# Nanobody design against a Cytophagales DUF4296 domain-containing protein

Target sequence: MKKTISLFAMLLISIFYCYQTSYAQQANGISAEQKAKVKAQIAEDIAKLSLNDGQKKSYKDITIKYVKQFQGLKNSSSGRFAKYRKFKSIISAKNKEMKKVLSKPQYQIYLDTQEKRIEEMKSRQ

Starting nanobody (both chains numbered sequentially): QVQLVESGGGLVQAEGSLRLSCLVSGDDAIDGFLGWYRQAPGKQREFVARIFDPDQILYADSVRGRFTISKDNSKKTLYLQMGSLQPEDTAVYYCRLILYGIYWGQGTQVTVSS

Co-folded model of the target and the binder:
Amino acid sequence: MKKTISLFAMLLISIFYCYQTSYAQQANGISAEQKAKVKAQIAEDIAKLSLNDGQKKSYKDITIKYVKQFQGLKNSSSGRFAKYRKFKSIISAKNKEMKKVLSKPQYQIYLDTQEKRIEEMKSRQ
Amino acid sequence: QVQLVESGGGLVQAEGSLRLSCLVSGDDAIDGFLGWYRQAPGKQREFVARIFDPDQILYADSVRGRFTISKDNSKKTLYLQMGSLQPEDTAVYYCRLILYGIYWGQGTQVTVSS
Repeated sequence: MKKTISLFAMLLISIFYCYQTSYAQQANGISAEQKAKVKAQIAEDIAKLSLNDGQKKSYKDITIKYVKQFQGLKNSSSGRFAKYRKFKSIISAKNKEMKKVLSKPQYQIYLDTQEKRIEEMKSRQ
Repeated sequence: QVQLVESGGGLVQAEGSLRLSCLVSGDDAIDGFLGWYRQAPGKQREFVARIFDPDQILYADSVRGRFTISKDNSKKTLYLQMGSLQPEDTAVYYCRLILYGIYWGQGTQVTVSS
């Protein structure tokens, strides 16, 4: 149903929006607006997690790596269920990499923030 | 169609244990993002636990170490094993699914007496 697809698309767009905008593909390279939004989200996360300098670099690199994978998923011609499974796989892989960089307390804050962002997206539907 | 039915709630003494079940009906529904939330009287609904994949489980700080989330794909059932229960765990517990939309069960009452 279109409403169900719209909710799934909004979930992807919300997570995608946290790392880059839906306008990612409009120019030669990544748009300045999208780069600014990704940078702003990373800055917010750095502050919330109290990352040290070594962690900041890894956090940024991992975030950018998985933004690219979300772009690939958005642009694919796959069916709804296949996109959902891939979306889940991308989130799972990102979280596993973040777990290696973040301390146990930081990792819990990271995951709690992810859940809160999902809840905020739901409340705006 | 997608349907979530919680069961296993009841009255239990402090330090007791209880296992909640959520029967998850519908094509592909058991493969969705499943979790448990709760709502105590006069409070907002709050996160308890979620499971993305068998190896990615999240708990709220208030229940970590006491509660265990799991699922059985063959029985299409999500579980919440609750141990070391305290009066502040008293709430209506809800099963939640994110798949093609966001789905909630009707809830099951858990009451922990001192």

All structures and outcomes here came from computation, and no affinity was measured.

## Round 1

The first mutation put leucine in place of Gln56, a CDR2 residue that hydrogen-bonded to target Ser92 and Asn95. Predicted binding was reduced. The variant could not be placed reliably; leucine may have suited these polar neighbours poorly.

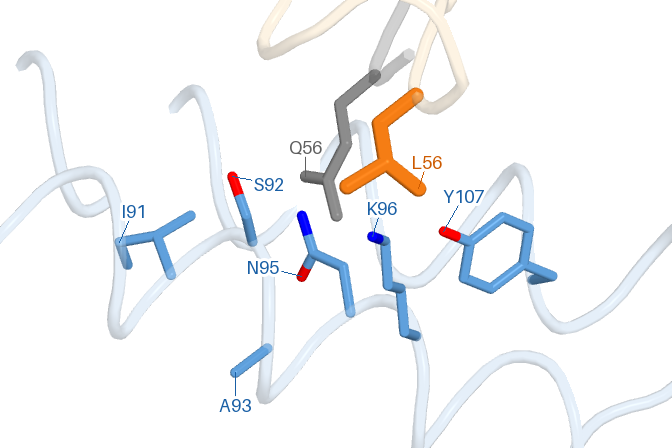
Leucine (orange) in place of Gln56 (gray), near target Ser92 and Asn95 (blue). Each close-up shows one of several predicted models, with close polar atoms joined by dashes; the text goes by what most predictions agree on, which may be fewer bonds.

## Round 2

Phenylalanine went in place of Leu99 in CDR3, which rested against target Tyr84. Predicted binding was essentially unchanged, and the starting design remained the baseline. The ring reached target Phe81 as well as Tyr84, though some contacts elsewhere lapsed.

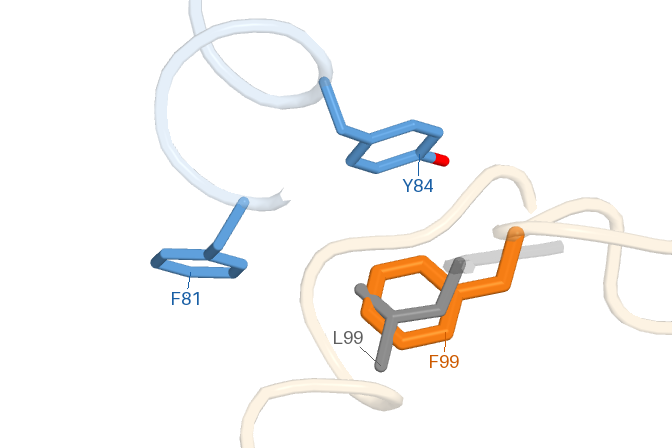
Phenylalanine in place of Leu99, beside target Phe81 and Tyr84.

## Round 3

Alanine was tried in place of Leu58, a CDR2 contact with target Leu111. The variant ranked about the same and was not kept. Alanine only grazed target Gln108, but the binder shifted and formed salt bridges to target Lys88 and Asp112, perhaps compensating.

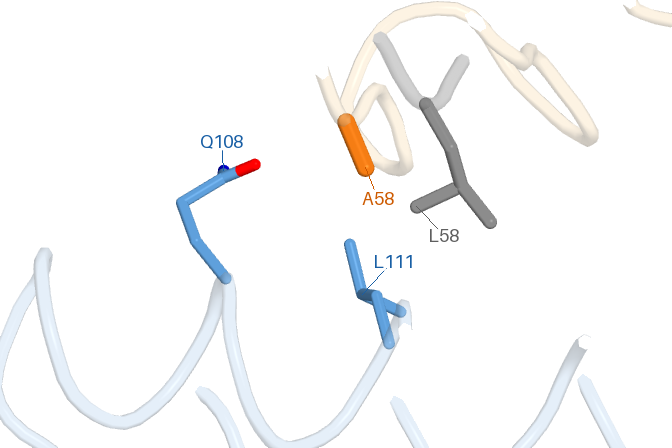
Alanine in place of Leu58, near target Gln108 and Leu111.

## Round 4

CDR2 received serine in place of Gln56 and glutamine in place of Leu58, which between them had touched target Ser92, Asn95 and Leu111. The modelled interaction got stronger, making this the baseline.

In a shifted pose, both new residues met target Leu111, and Gln58 also touched target Asp112 and hydrogen-bonded to the Gln108 backbone. Binder Asp31 gained a salt bridge to target Lys88. The repositioning may have helped, but neither mutation could be credited alone.

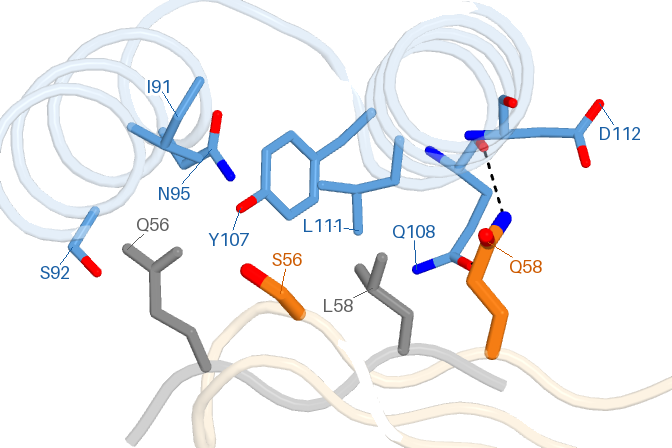
Serine in place of Gln56 and glutamine in place of Leu58, near target Gln108, Leu111 and Asp112.

## Round 5

This round combined leucine in place of Asp28, arginine in place of Phe33 and phenylalanine in place of Leu99. In CDR1, Asp28 had paired with target Arg85 and Phe33 had touched target Ile118; Leu99 lay against target Tyr84. The calculation strongly disfavored the combination. No dependable pose emerged, possibly because a salt bridge was removed and a hydrophobic contact became charged.

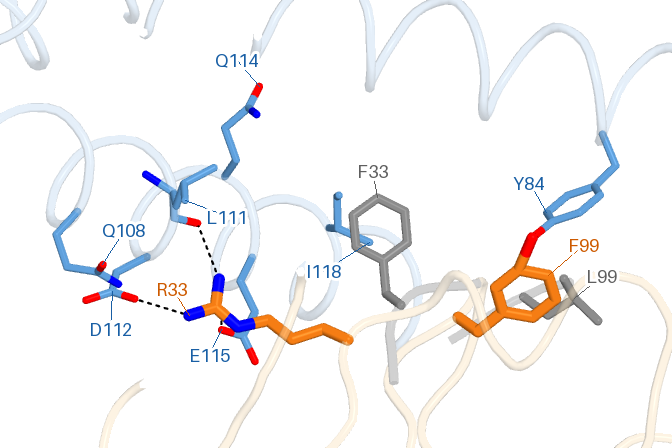
Arginine in place of Phe33 and phenylalanine in place of Leu99, with target Tyr84 and Ile118.

## Round 6

Aspartate went in place of Arg50 (CDR2), which had formed a salt bridge with target Asp112, and tryptophan in place of Tyr100 (CDR3), which had contacted target Arg80 and Phe81. The variant ranked far worse. Its placement was uncertain, but repulsion between the new aspartate and target Asp112 and Glu115 was a plausible cause.

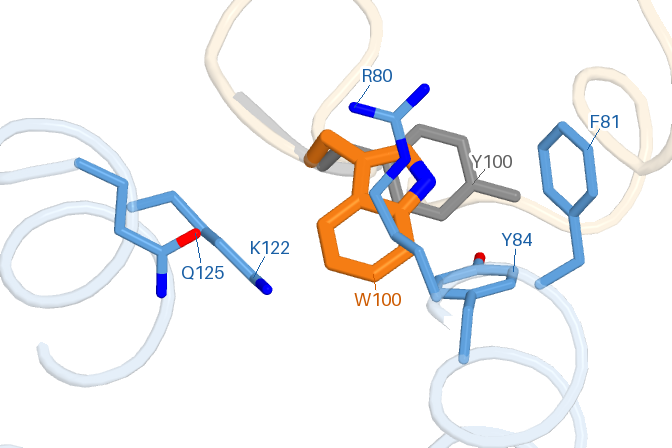
Tryptophan in place of Tyr100, overlaid on the earlier pose near target Arg80 and Phe81.

## Round 7

The sole mutation was aspartate in place of Tyr100, the ring lying against target Arg80 and Phe81. This design was predicted to bind more weakly. Aspartate paired with target Arg80 and touched Tyr84 but lost Phe81, suggesting that a salt bridge could not replace the aromatic packing.

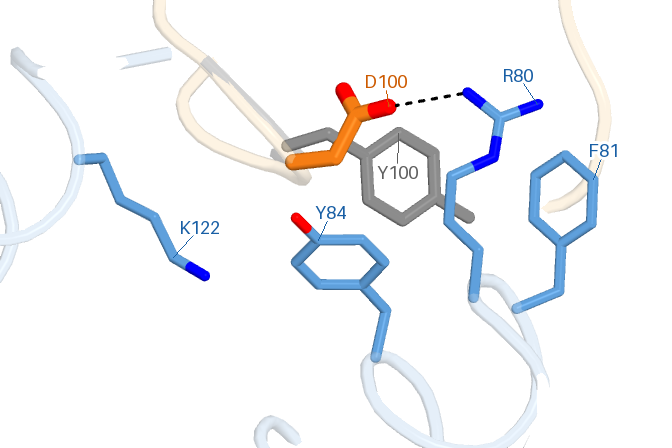
Aspartate in place of Tyr100, with target Arg80, Phe81 and Tyr84.

## Round 8

Three mutations came together: asparagine in place of Gln58, lysine in place of Arg96 and phenylalanine in place of Leu99. Gln58 had contacted target Gln108, Leu111 and Asp112; Arg96, in CDR3, had bridged target Glu115 and Glu119; Leu99 had touched target Tyr84. Predicted binding improved, and all three entered the baseline.

The new residues kept most of those partners. Binder Phe33 gained packing against target Tyr84 and Lys88, and framework Tyr37 hydrogen-bonded to target Glu115, so the benefit may have come from a better overall fit.

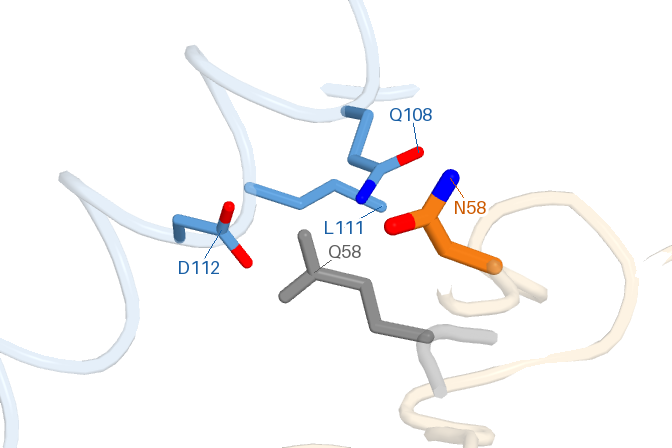
Asparagine in place of Gln58, near target Gln108, Leu111 and Asp112.

## Round 9

The variant carried isoleucine in place of Phe33, threonine in place of Ile98 and valine in place of Ile102. Phe33 had nestled among target Tyr84, Phe87, Lys88, Ile91 and Ile118, while both CDR3 isoleucines touched target Glu119. The modelled interaction got much weaker. Ile33 reached only target Glu115 and Ile118, Thr98 made scant contact, and Val102 kept its partner. The smaller side chains probably underfilled the interface.

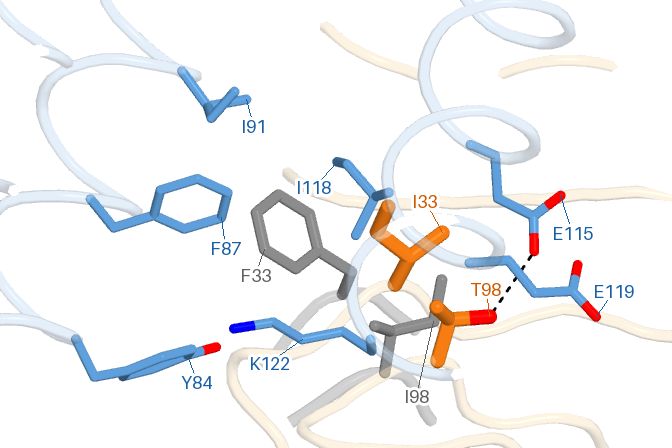
Isoleucine in place of Phe33 and threonine in place of Ile98, with target Tyr84, Glu115 and Ile118.

## Round 10

Leucine went in place of Phe52, a CDR2 residue that touched target Glu115 and made a backbone hydrogen bond to target Lys88. The design was predicted to bind more tightly and became the baseline. Leucine kept that bond and settled against target Ile91 and Ser92, likely a better setting for a hydrophobic side chain than a glutamate.

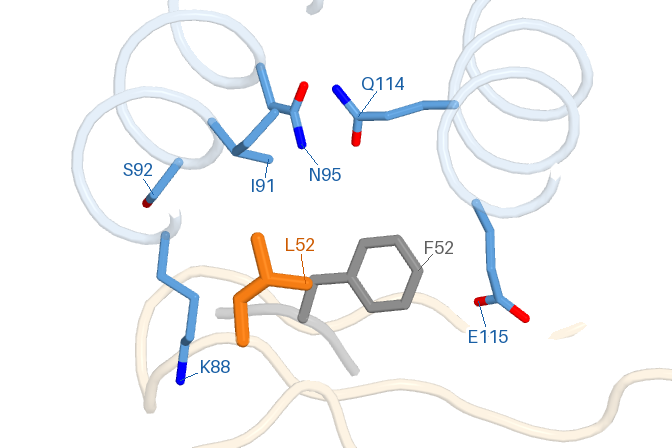
Leucine in place of Phe52, with target Lys88, Ile91, Ser92 and Glu115.

## Round 11

This round put tyrosine in place of Phe33, leucine in place of Asp53 and isoleucine in place of Asn58. Phe33 had occupied the patch around target Phe87, and the two CDR2 residues had hydrogen-bonded to target Ser92 and Gln108, respectively. Predicted binding was sharply reduced. Without a trustworthy pose, a buried hydroxyl and lost hydrogen bonds remained only possible explanations.

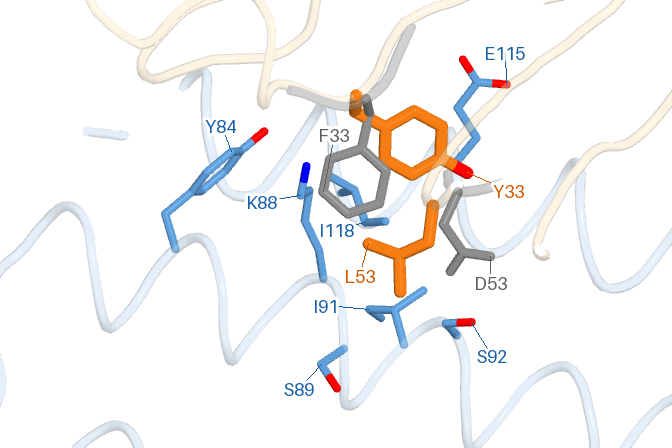
Tyrosine in place of Phe33 and leucine in place of Asp53, near target Tyr84, Ile91 and Ser92.

## Round 12

Leucine returned in place of Phe99, which had lain against target Phe81 and Tyr84. The reversion ranked far worse. Leucine kept Tyr84 and made a backbone hydrogen bond to target Lys122 but lost Phe81, and binder Phe33 parted from Tyr84. Since the opposite swap was neutral in round 2, the ring's value apparently depended on the intervening mutations.

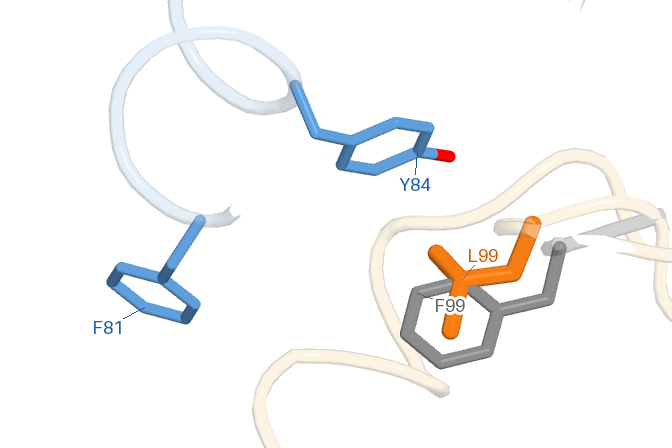
Leucine in place of Phe99, beside target Phe81 and Tyr84.

## Round 13

Phenylalanine in place of Leu52 was paired with aspartate in place of Tyr100. Leu52 had packed against target Ile91 and Ser92, and Tyr100 had engaged target Arg80, Phe81 and Tyr84. The pair was heavily disfavored by the calculation. Phe52 retained leucine's partners, whereas Asp100 made just a backbone hydrogen bond to Arg80. Rounds 7 and 10 suggested that both mutations could have contributed.

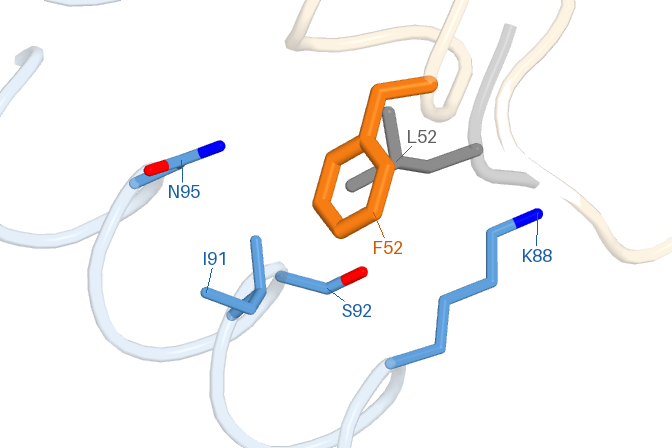
Phenylalanine in place of Leu52, with target Lys88, Ile91 and Ser92.

## Round 14

CDR1 took tyrosine in place of Asp28 and alanine in place of Asp31; both aspartates had touched target Phe81. The modelled interaction got weaker. Tyr28 still met Phe81, but Ala31 kept only a backbone hydrogen bond to target Lys88. Binder Phe33 also lost target Tyr84, hinting at a disturbed loop.

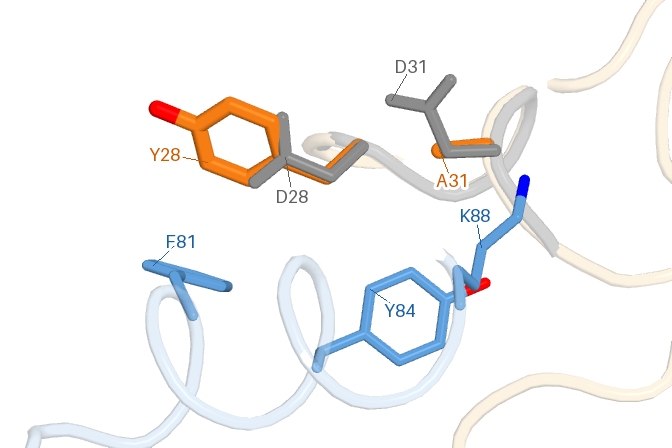
Tyrosine in place of Asp28 and alanine in place of Asp31, with the old binder overlaid, near target Phe81 and Lys88.

## Round 15

Threonine was tried in place of Asp55, a CDR2 residue that just brushed target Lys96. Predicted binding was about the same, so the baseline stood. Threonine hydrogen-bonded to that lysine, a contact perhaps too peripheral to matter.

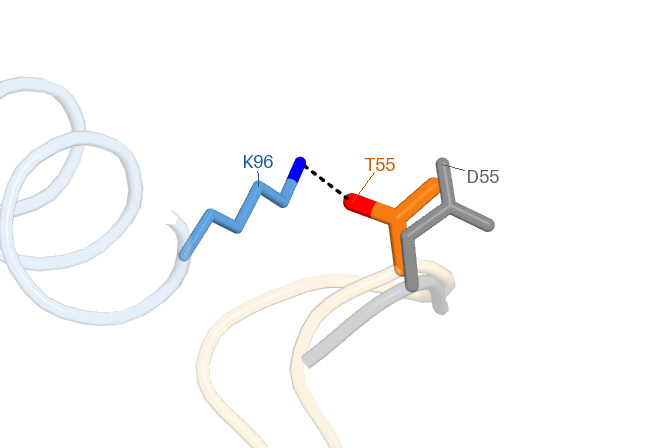
Threonine in place of Asp55, beside target Lys96.

## Round 16

CDR3 received threonine in place of Lys96 and serine in place of Ile98. The lysine had formed salt bridges with target Glu115 and Glu119, and the isoleucine had leaned on both. The variant was predicted to bind far more weakly. In a shifted pose, Thr96 had no stable partner and Ser98 hydrogen-bonded to target Lys122. Losing charge pairing and packing together was the likely cost.

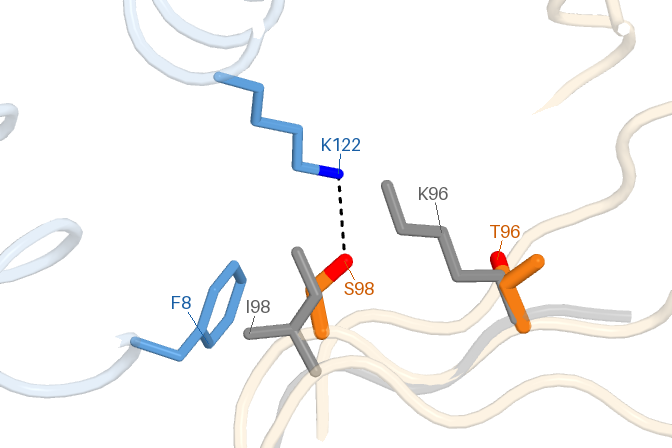
Threonine in place of Lys96 and serine in place of Ile98, with the old binder overlaid and target Phe8 and Lys122 drawn.

## Round 17

Glycine went in place of Phe99, the ring contacting target Phe81 and Tyr84. Predicted binding fell steeply. Glycine offered only a backbone hydrogen bond to target Lys122, and binder Phe33 again lost Tyr84. As in round 12, the ring appeared to support the surrounding aromatic cluster.

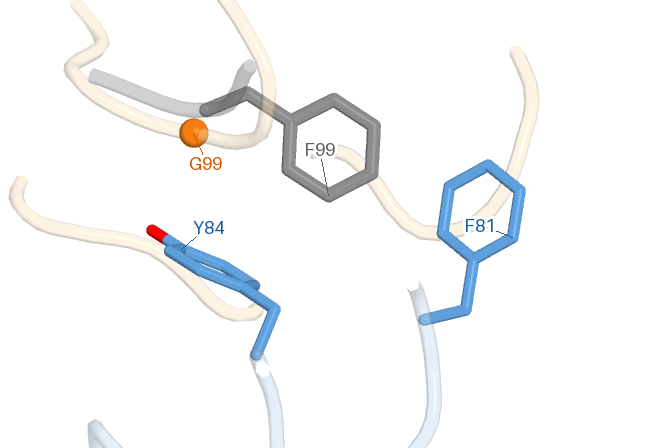
Glycine in place of Phe99, with target Phe81 and Tyr84.

## Round 18

The CDR1 mutations were glycine in place of Asp28, serine in place of Asp31 and asparagine in place of Gly32. Both aspartates had contacted target Phe81, while Gly32 skimmed target Tyr84 and Lys88. The result ranked much worse. No reliable pose was found; removing one glycine and adding another may have reshaped the loop.

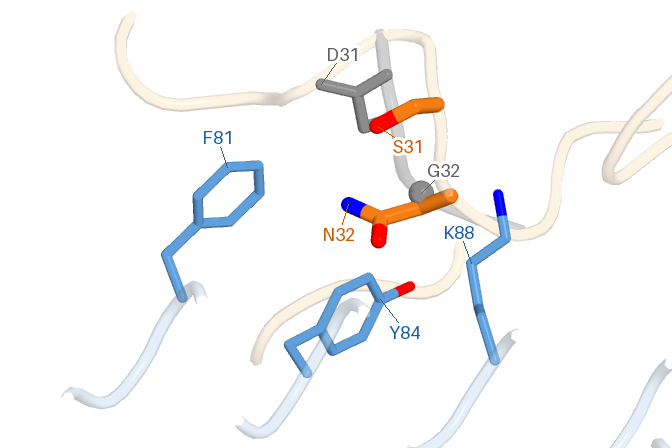
Serine in place of Asp31 and asparagine in place of Gly32, overlaid on the earlier pose near target Phe81, Tyr84 and Lys88.

## Round 19

CDR2 was given phenylalanine in place of Leu52, glutamine in place of Ser56 and phenylalanine in place of Asn58. Leu52 had rested on target Ile91 and Ser92, while Ser56 and Asn58 hydrogen-bonded to target Ser92 and Gln108, respectively. The calculation strongly disfavored this set.

Gln56 bonded to target Ser92 and Asn95, but Phe52 lost the side-chain packing and Phe58 touched only target Leu111. The bulkier trio probably fitted less well.

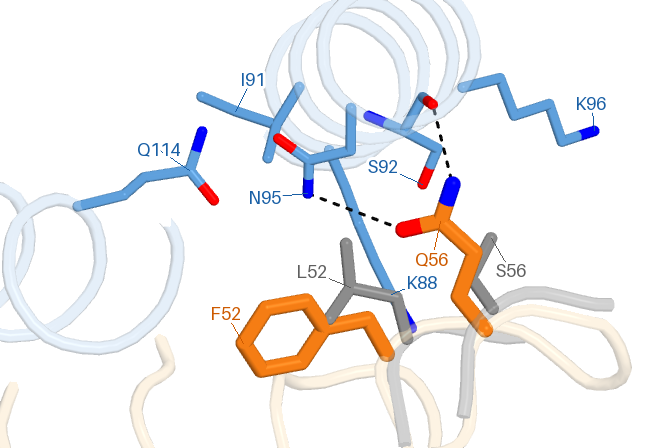
Phenylalanine in place of Leu52 and glutamine in place of Ser56, near target Ile91, Ser92 and Asn95.

## Final design and target preferences

The best design came from round 10 and ranked far better than the start. It carried Leu52, Ser56, Asn58, Lys96 and Phe99, and its interface was predicted with confidence.

Final sequence: QVQLVESGGGLVQAEGSLRLSCLVSGDDAIDGFLGWYRQAPGKQREFVARILDPDSINYADSVRGRFTISKDNSKKTLYLQMGSLQPEDTAVYYCKLIFYGIYWGQGTQVTVSS

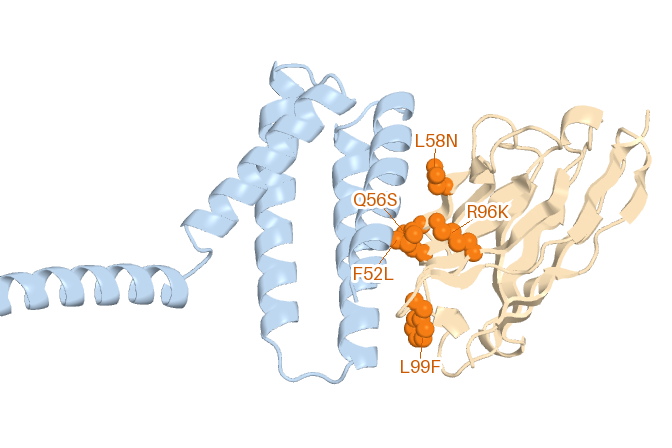
The final complex, with the target pale blue, the binder pale orange and the mutated side chains as orange spheres.

The predictions favored aromatic residues at binder positions 33, 99 and 100, gathered around target Tyr84 and reaching Phe81, Phe87 and Ile91. Opposite target Asp112, Glu115 and Glu119, the favored design held positive charges at binder positions 50 and 96, supported by hydrophobic Ile98, although these were tested only in combinations. In CDR2, leucine was preferred to phenylalanine at 52, and small polar residues at 56 and 58 supplied hydrogen bonds to target Ser92 and Gln108.

The calculation argued against shrinking binder Phe99 in the final setting or trading Tyr100 for an acid. It also disfavored combinations that replaced binder Phe33, removed either positive charge, altered Asp28 and Asp31, or crowded CDR2 with larger side chains.